Antibody Fv variants against a SUI1 domain-containing protein

A histidine on a helix of the target, a eukaryotic SUI1 domain-containing protein, meets both chains of the antibody Fv considered here. Its ring offers a flat face for packing and nitrogens for hydrogen bonding, and the surrounding site mixes hydrophobic and charged side chains. All structures and binding outcomes described here are computed predictions, not measurements.

Target sequence: MVDIDIQIPSAFDPFAEAKDSGAPGAKEYVHIRIQQRNGKKSLTTVQGLRKEFSYEKILKDLKKEFCCNGNVVQDKELGKVIQLQGDQRKNVSHFLVTAGVVKKDQIKIHGF

Starting Fv: VH: EVTLKESGPALVKPTQTLTLTCTFSGFSISEIFTVVGWIRQPPGKALEWLANIHWNDDKGYNPSLKNRLTISKDTSKNQVVLTMTNMDPVDTATYYCARLGSVSFDVWGQGTMVTVSS VL: DIQMTQSPSSLSASVGDRVTITCLASEDIEIGLAWYQQKPGKAPKLLIYALNILKSGVPSRFSGSGSGTDYTLTISSLQPEDFATYYCQQSYSPSFTFGGGTKVEIK

HC and LC mark residues of the binder's heavy and light chains, and residues without a prefix belong to the target. Numbering is sequential along each chain and follows no antibody convention.

In the starting model the histidine, H94, touches HC V103 and LC I31 and forms a hydrogen bond with LC S91. HC I32, HC F33 and HC W55 gather around target F53, while HC S102 and LC Y49 hydrogen-bond to target E65. Each candidate is made from, and compared with, the baseline, meaning the best design so far.

1. With LC I31V, in CDR-L1, predicted affinity rises. Isoleucine lies against target K90, N91 and H94. Valine, one carbon smaller, keeps K90 and H94 but lets go of N91, and elsewhere HC V103 gains contact with F95. The smaller side chain may let the Fv settle more comfortably against this helix. This candidate becomes the baseline.

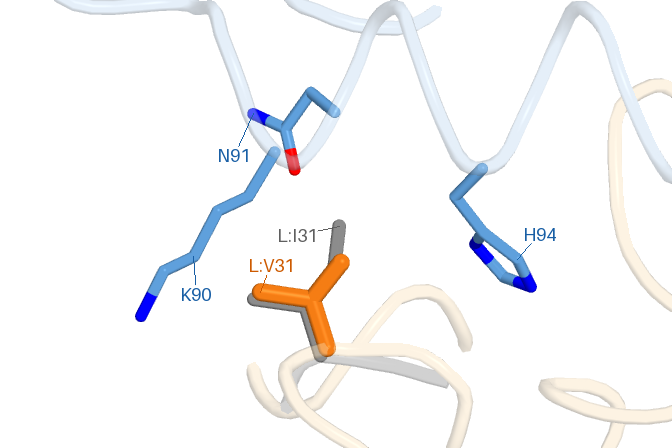
LC I31V is shown with target K90, N91 and H94, with the old side chain in gray, the new one in orange and target residues in blue. Dashes in these pictures mark polar contacts in a single prediction; a bond that most other predictions lack is treated as absent in the text.

2. LC G32A, at the next position in CDR-L1, leaves predicted affinity about the same. Glycine only grazes target H94, whereas the added methyl group rests against it. HC F33 also picks up F95, but HC L100 loses its contact with T98. These gains and losses plausibly cancel, and the baseline keeps its glycine.

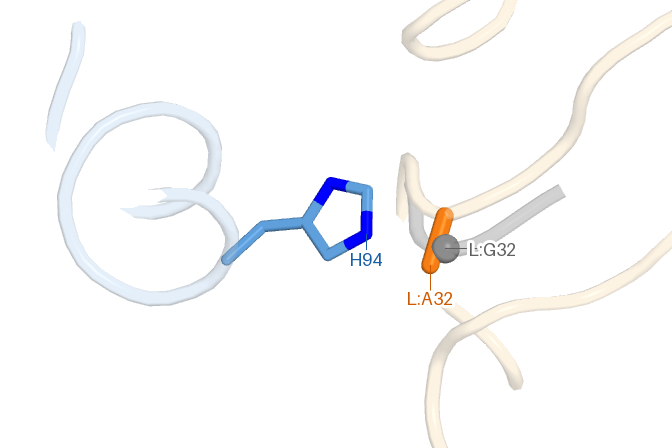
LC G32A is shown beside target H94.

3. HC H54I, in CDR-H2, is expected to reduce affinity greatly. The original histidine makes only glancing contact with target T98, A99 and G100, and with isoleucine the complex cannot be modelled with confidence. Losing such light contacts does not explain so large a fall. One possibility is that isoleucine, which branches at its beta carbon, crowds the nearby backbone. The substitution is dropped.

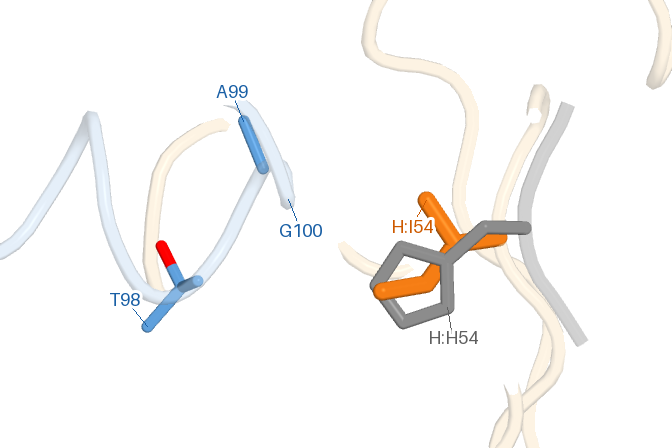
HC H54I is shown with target T98, A99 and G100.

4. Predicted affinity falls sharply with LC G32T. Threonine puts a branched, hydroxyl-bearing side chain where glycine just brushes target H94. No reliable bound arrangement emerges, so there are no new contacts to inspect. Since alanine is tolerated here, either the extra bulk or the polarity could be responsible. The baseline stands.

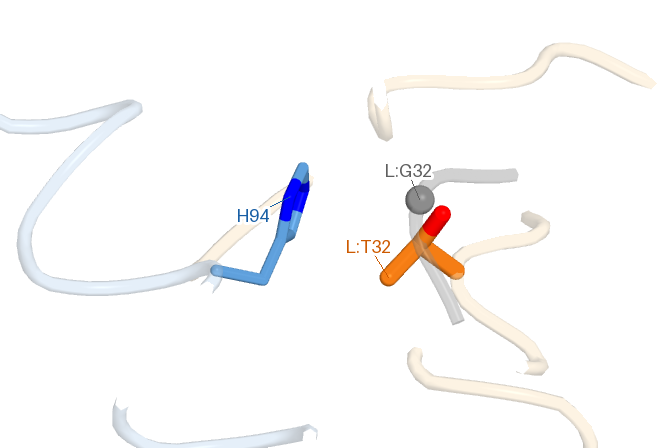
LC G32T appears next to target H94.

5. LC G32H brings a large fall in predicted affinity. An imidazole ring now needs room at a position where glycine already skims target H94, and the placement of the Fv becomes uncertain. Crowding is a reasonable guess, but histidine, like threonine, is both larger and more polar than alanine, so the two explanations remain entangled. Glycine stays.

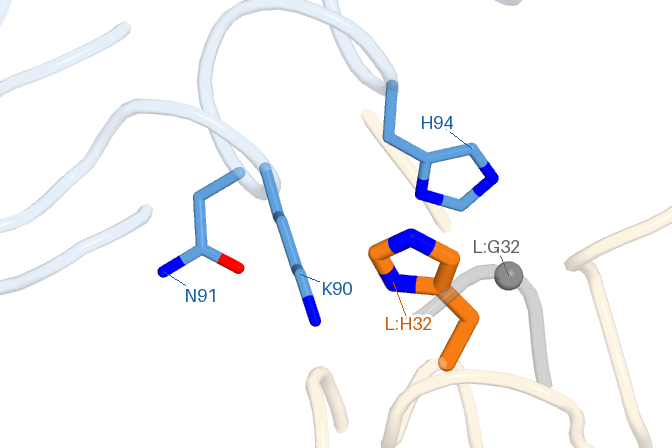
LC G32H is drawn with target K90, N91 and H94.

6. For LC G32S, predicted affinity falls steeply. In place of glycine's faint contact with target H94, there is again no dependable model of the complex. Serine is only an oxygen larger than alanine, so great bulk is not needed to upset this position. Taken together, the variants suggest a tight space that admits a methyl group but cannot fit or satisfy a polar one. The baseline is unchanged.

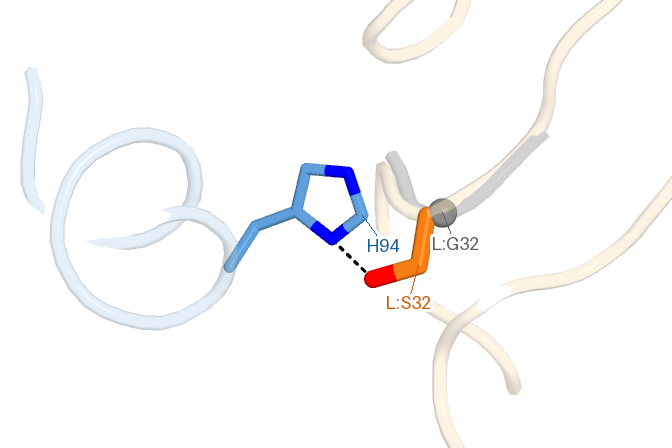
LC G32S is shown alongside target H94.

7. HC H54L has little effect on predicted affinity. Leucine touches target T98, A99 and G100 as lightly as histidine does, although HC L100 loses contact with T98. Leucine and isoleucine are isomers of similar hydrophobicity, so their different outcomes point to shape, with branching farther from the backbone apparently easier to accommodate. The baseline retains histidine.

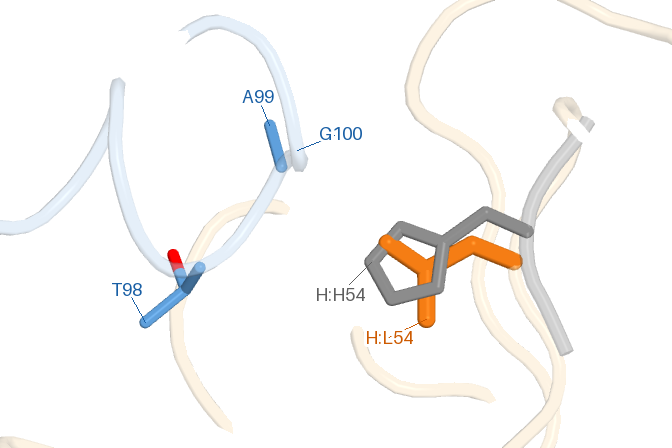
HC H54L appears with target T98, A99 and G100.

8. HC S102G, in CDR-H3, is expected to enhance affinity greatly. Serine hydrogen-bonds to target E65 and sits against E65 and F95, while glycine only brushes these residues and T98. New interactions appear elsewhere, however: a backbone hydrogen bond links HC V103 to E65, and HC E31 forms a salt bridge with K57. Glycine's small size and conformational freedom probably let the loop seat differently, repaying the loss of the serine's own bond. The substitution joins LC I31V in the baseline.

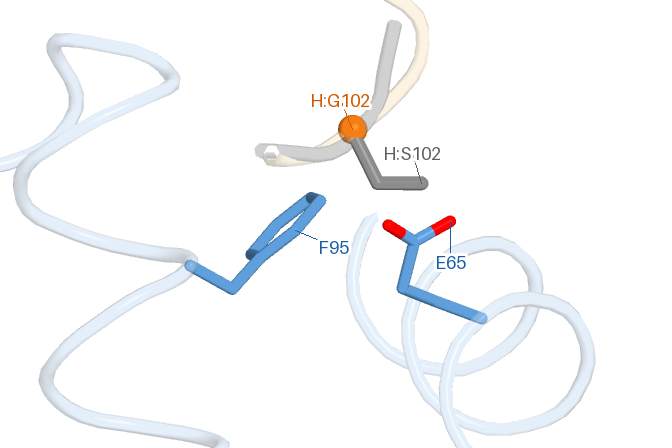
HC S102G is shown with target E65 and F95.

9. Predicted affinity holds about steady with LC Y92F, in CDR-L3. Tyrosine and phenylalanine both lie against target K104, whose long hydrocarbon stem is a suitable partner for an aromatic ring. The tyrosine hydroxyl therefore seems to contribute little. The substitution is not carried forward.

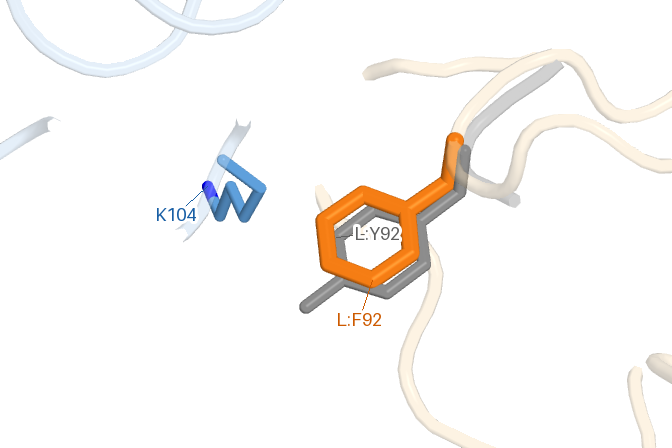
LC Y92F is drawn beside target K104.

10. With HC F33H, in CDR-H1, predicted affinity falls. Phenylalanine nestles among target F53, K57, I58, A99 and V101, a largely hydrophobic patch. Histidine keeps I58, A99 and V101 and adds a hydrogen bond to D61, but gives up F53 and K57. The salt bridge from HC E31 to K57 also disappears. The new polar bond appears insufficient to offset these losses, and phenylalanine stays.

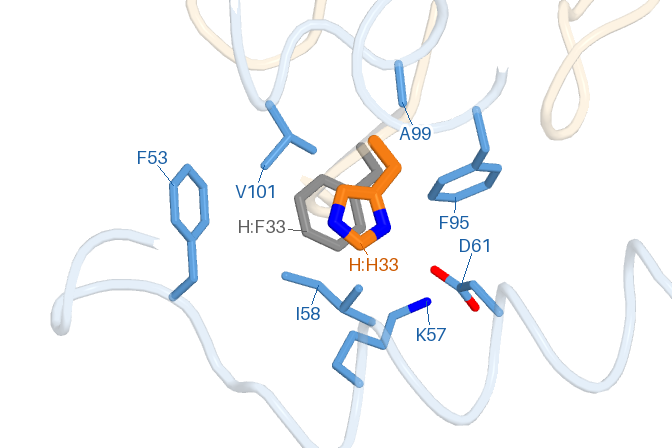
HC F33H is shown among target F53, K57, I58, D61, F95, A99 and V101.

11. LC V31Q is expected to reduce affinity by a wide margin. Valine fits against target K90 and H94, whereas the longer, polar glutamine hardly engages either. LC S91 also loses its hydrogen bonding to H94, including the backbone interaction, and HC I32 parts from F53. Losses on both chains suggest that a compact hydrophobic residue here helps position the whole Fv. The baseline keeps valine.

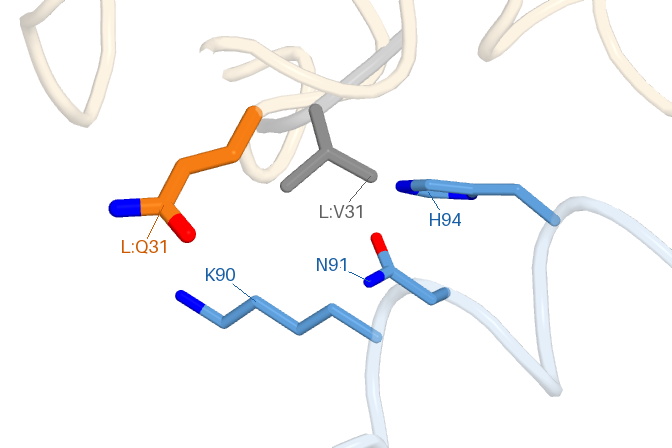
LC V31Q appears with target K90, N91 and H94.

12. HC V103I, in CDR-H3, lowers predicted affinity. Valine contacts target H94 and F95 and has a backbone hydrogen bond to E65. Isoleucine preserves all of this and also reaches F66 and T98, so the contacts alone do not explain the result. Its extra carbon may strain an already snug fit, a reminder that touching more of the target need not help. Valine is retained.

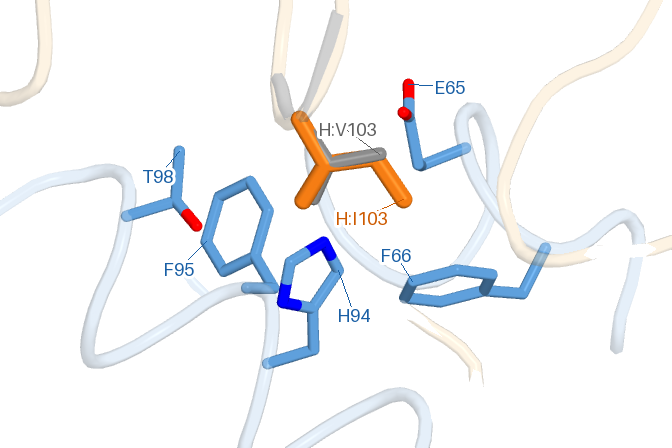
HC V103I is drawn with target E65, F66, H94, F95 and T98.

13. Predicted affinity rises with HC G60Y, in CDR-H2. Glycine has no consistent contact with the target, but tyrosine forms a hydrogen bond to K103 in a target loop. The rigid ring likely spans the gap and presents its hydroxyl to the lysine, extending the interface at its edge. This candidate becomes the baseline, with LC I31V and HC S102G still in place.

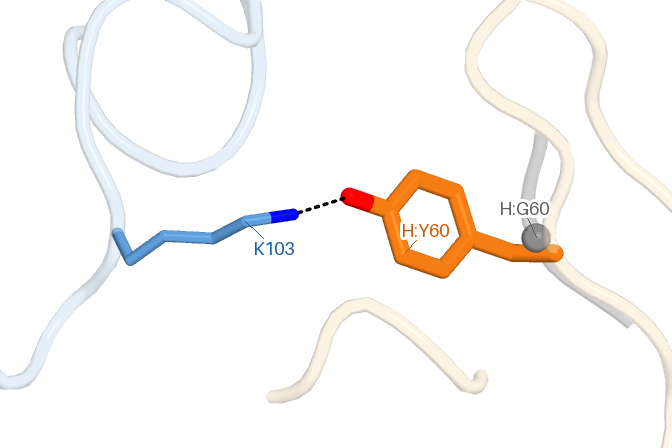
HC G60Y is shown next to target K103.

14. HC V103Y is expected to reduce affinity severely. In the current baseline, valine rests against target H94, F95 and T98 and keeps its backbone hydrogen bond to E65. Tyrosine holds H94 and F95 and adds F66, but loses both T98 and the bond to E65. The large ring probably displaces the loop, which fits the milder penalty for the smaller enlargement to isoleucine. The substitution is set aside.

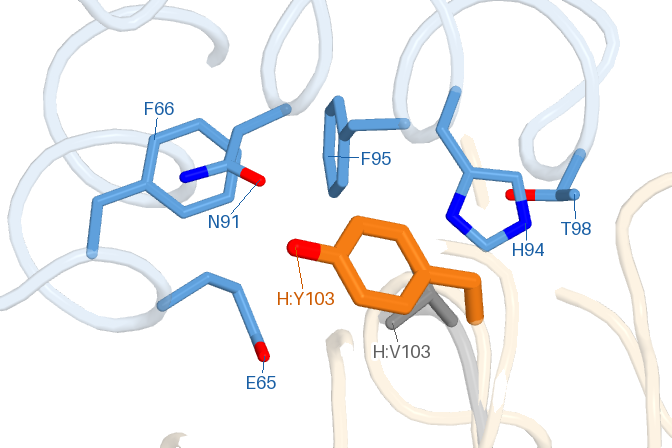
HC V103Y is shown among target E65, F66, N91, H94, F95 and T98.

15. LC G32A, now on a baseline that includes HC S102G and HC G60Y, leaves predicted affinity essentially unchanged. Alanine again turns a marginal touch on target H94 into closer packing, and this time LC A50 gains contact with F66. The added contacts bring no clear benefit, for reasons the structure does not reveal. Alanine is thus tolerated in both backgrounds, and glycine remains.

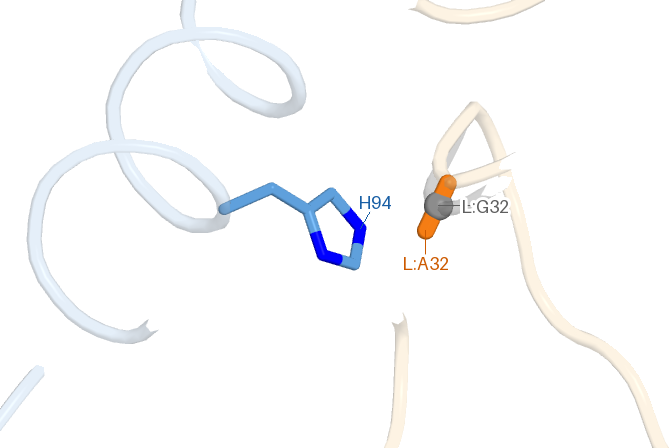
LC G32A is drawn beside target H94.

The best design overall is candidate 13, which carries LC I31V, HC S102G and HC G60Y. Its predicted affinity is far above that of the starting Fv, and its interface is modelled with confidence.

Final Fv: VH: EVTLKESGPALVKPTQTLTLTCTFSGFSISEIFTVVGWIRQPPGKALEWLANIHWNDDKYYNPSLKNRLTISKDTSKNQVVLTMTNMDPVDTATYYCARLGGVSFDVWGQGTMVTVSS VL: DIQMTQSPSSLSASVGDRVTITCLASEDIEVGLAWYQQKPGKAPKLLIYALNILKSGVPSRFSGSGSGTDYTLTISSLQPEDFATYYCQQSYSPSFTFGGGTKVEIK

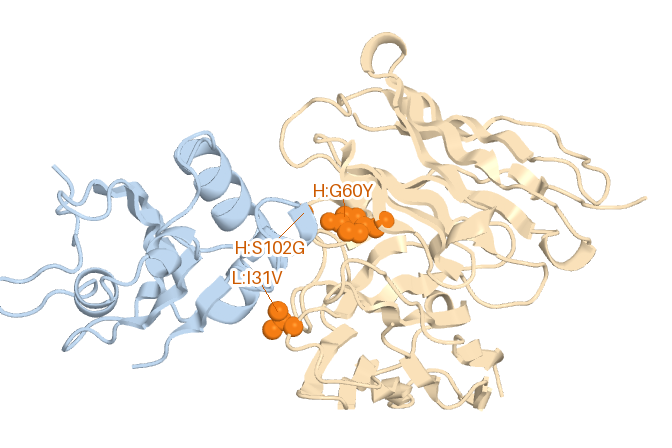
The whole final complex is shown with the target in pale blue, the binder in pale orange and the side chains that differ from the start as orange spheres.

Around target H94, F95 and T98, the predictions favor compact side chains. Valine is the best residue tried at both LC 31 and HC 103, supported by LC S91, which hydrogen-bonds to H94 and T98, and by HC L100 against T98. Glycine is preferred to serine at HC 102, apparently because it allows the backbone hydrogen bond between HC V103 and E65. LC Y49 also bonds to E65, and LC I53 covers the neighboring F66.

Elsewhere the predictions favor aromatic rings. Phenylalanine at HC 33 suits the hydrophobic patch of F53, I58, A99 and V101, with HC I32 and HC W55 alongside. Among the loop lysines, K103 gains a hydrogen-bond partner from tyrosine at HC 60, while K104 forms a salt bridge with LC E30 and accepts either tyrosine or phenylalanine at LC 92.

The substitutions to avoid, on these predictions, are those that add polarity or bulk where the fit seems close: glutamine at LC 31, serine, threonine or histidine at LC 32, histidine at HC 33, and isoleucine or tyrosine at HC 103. LC 32 is best kept as glycine or alanine, and HC 54 tolerates histidine or leucine but not the beta-branched isoleucine.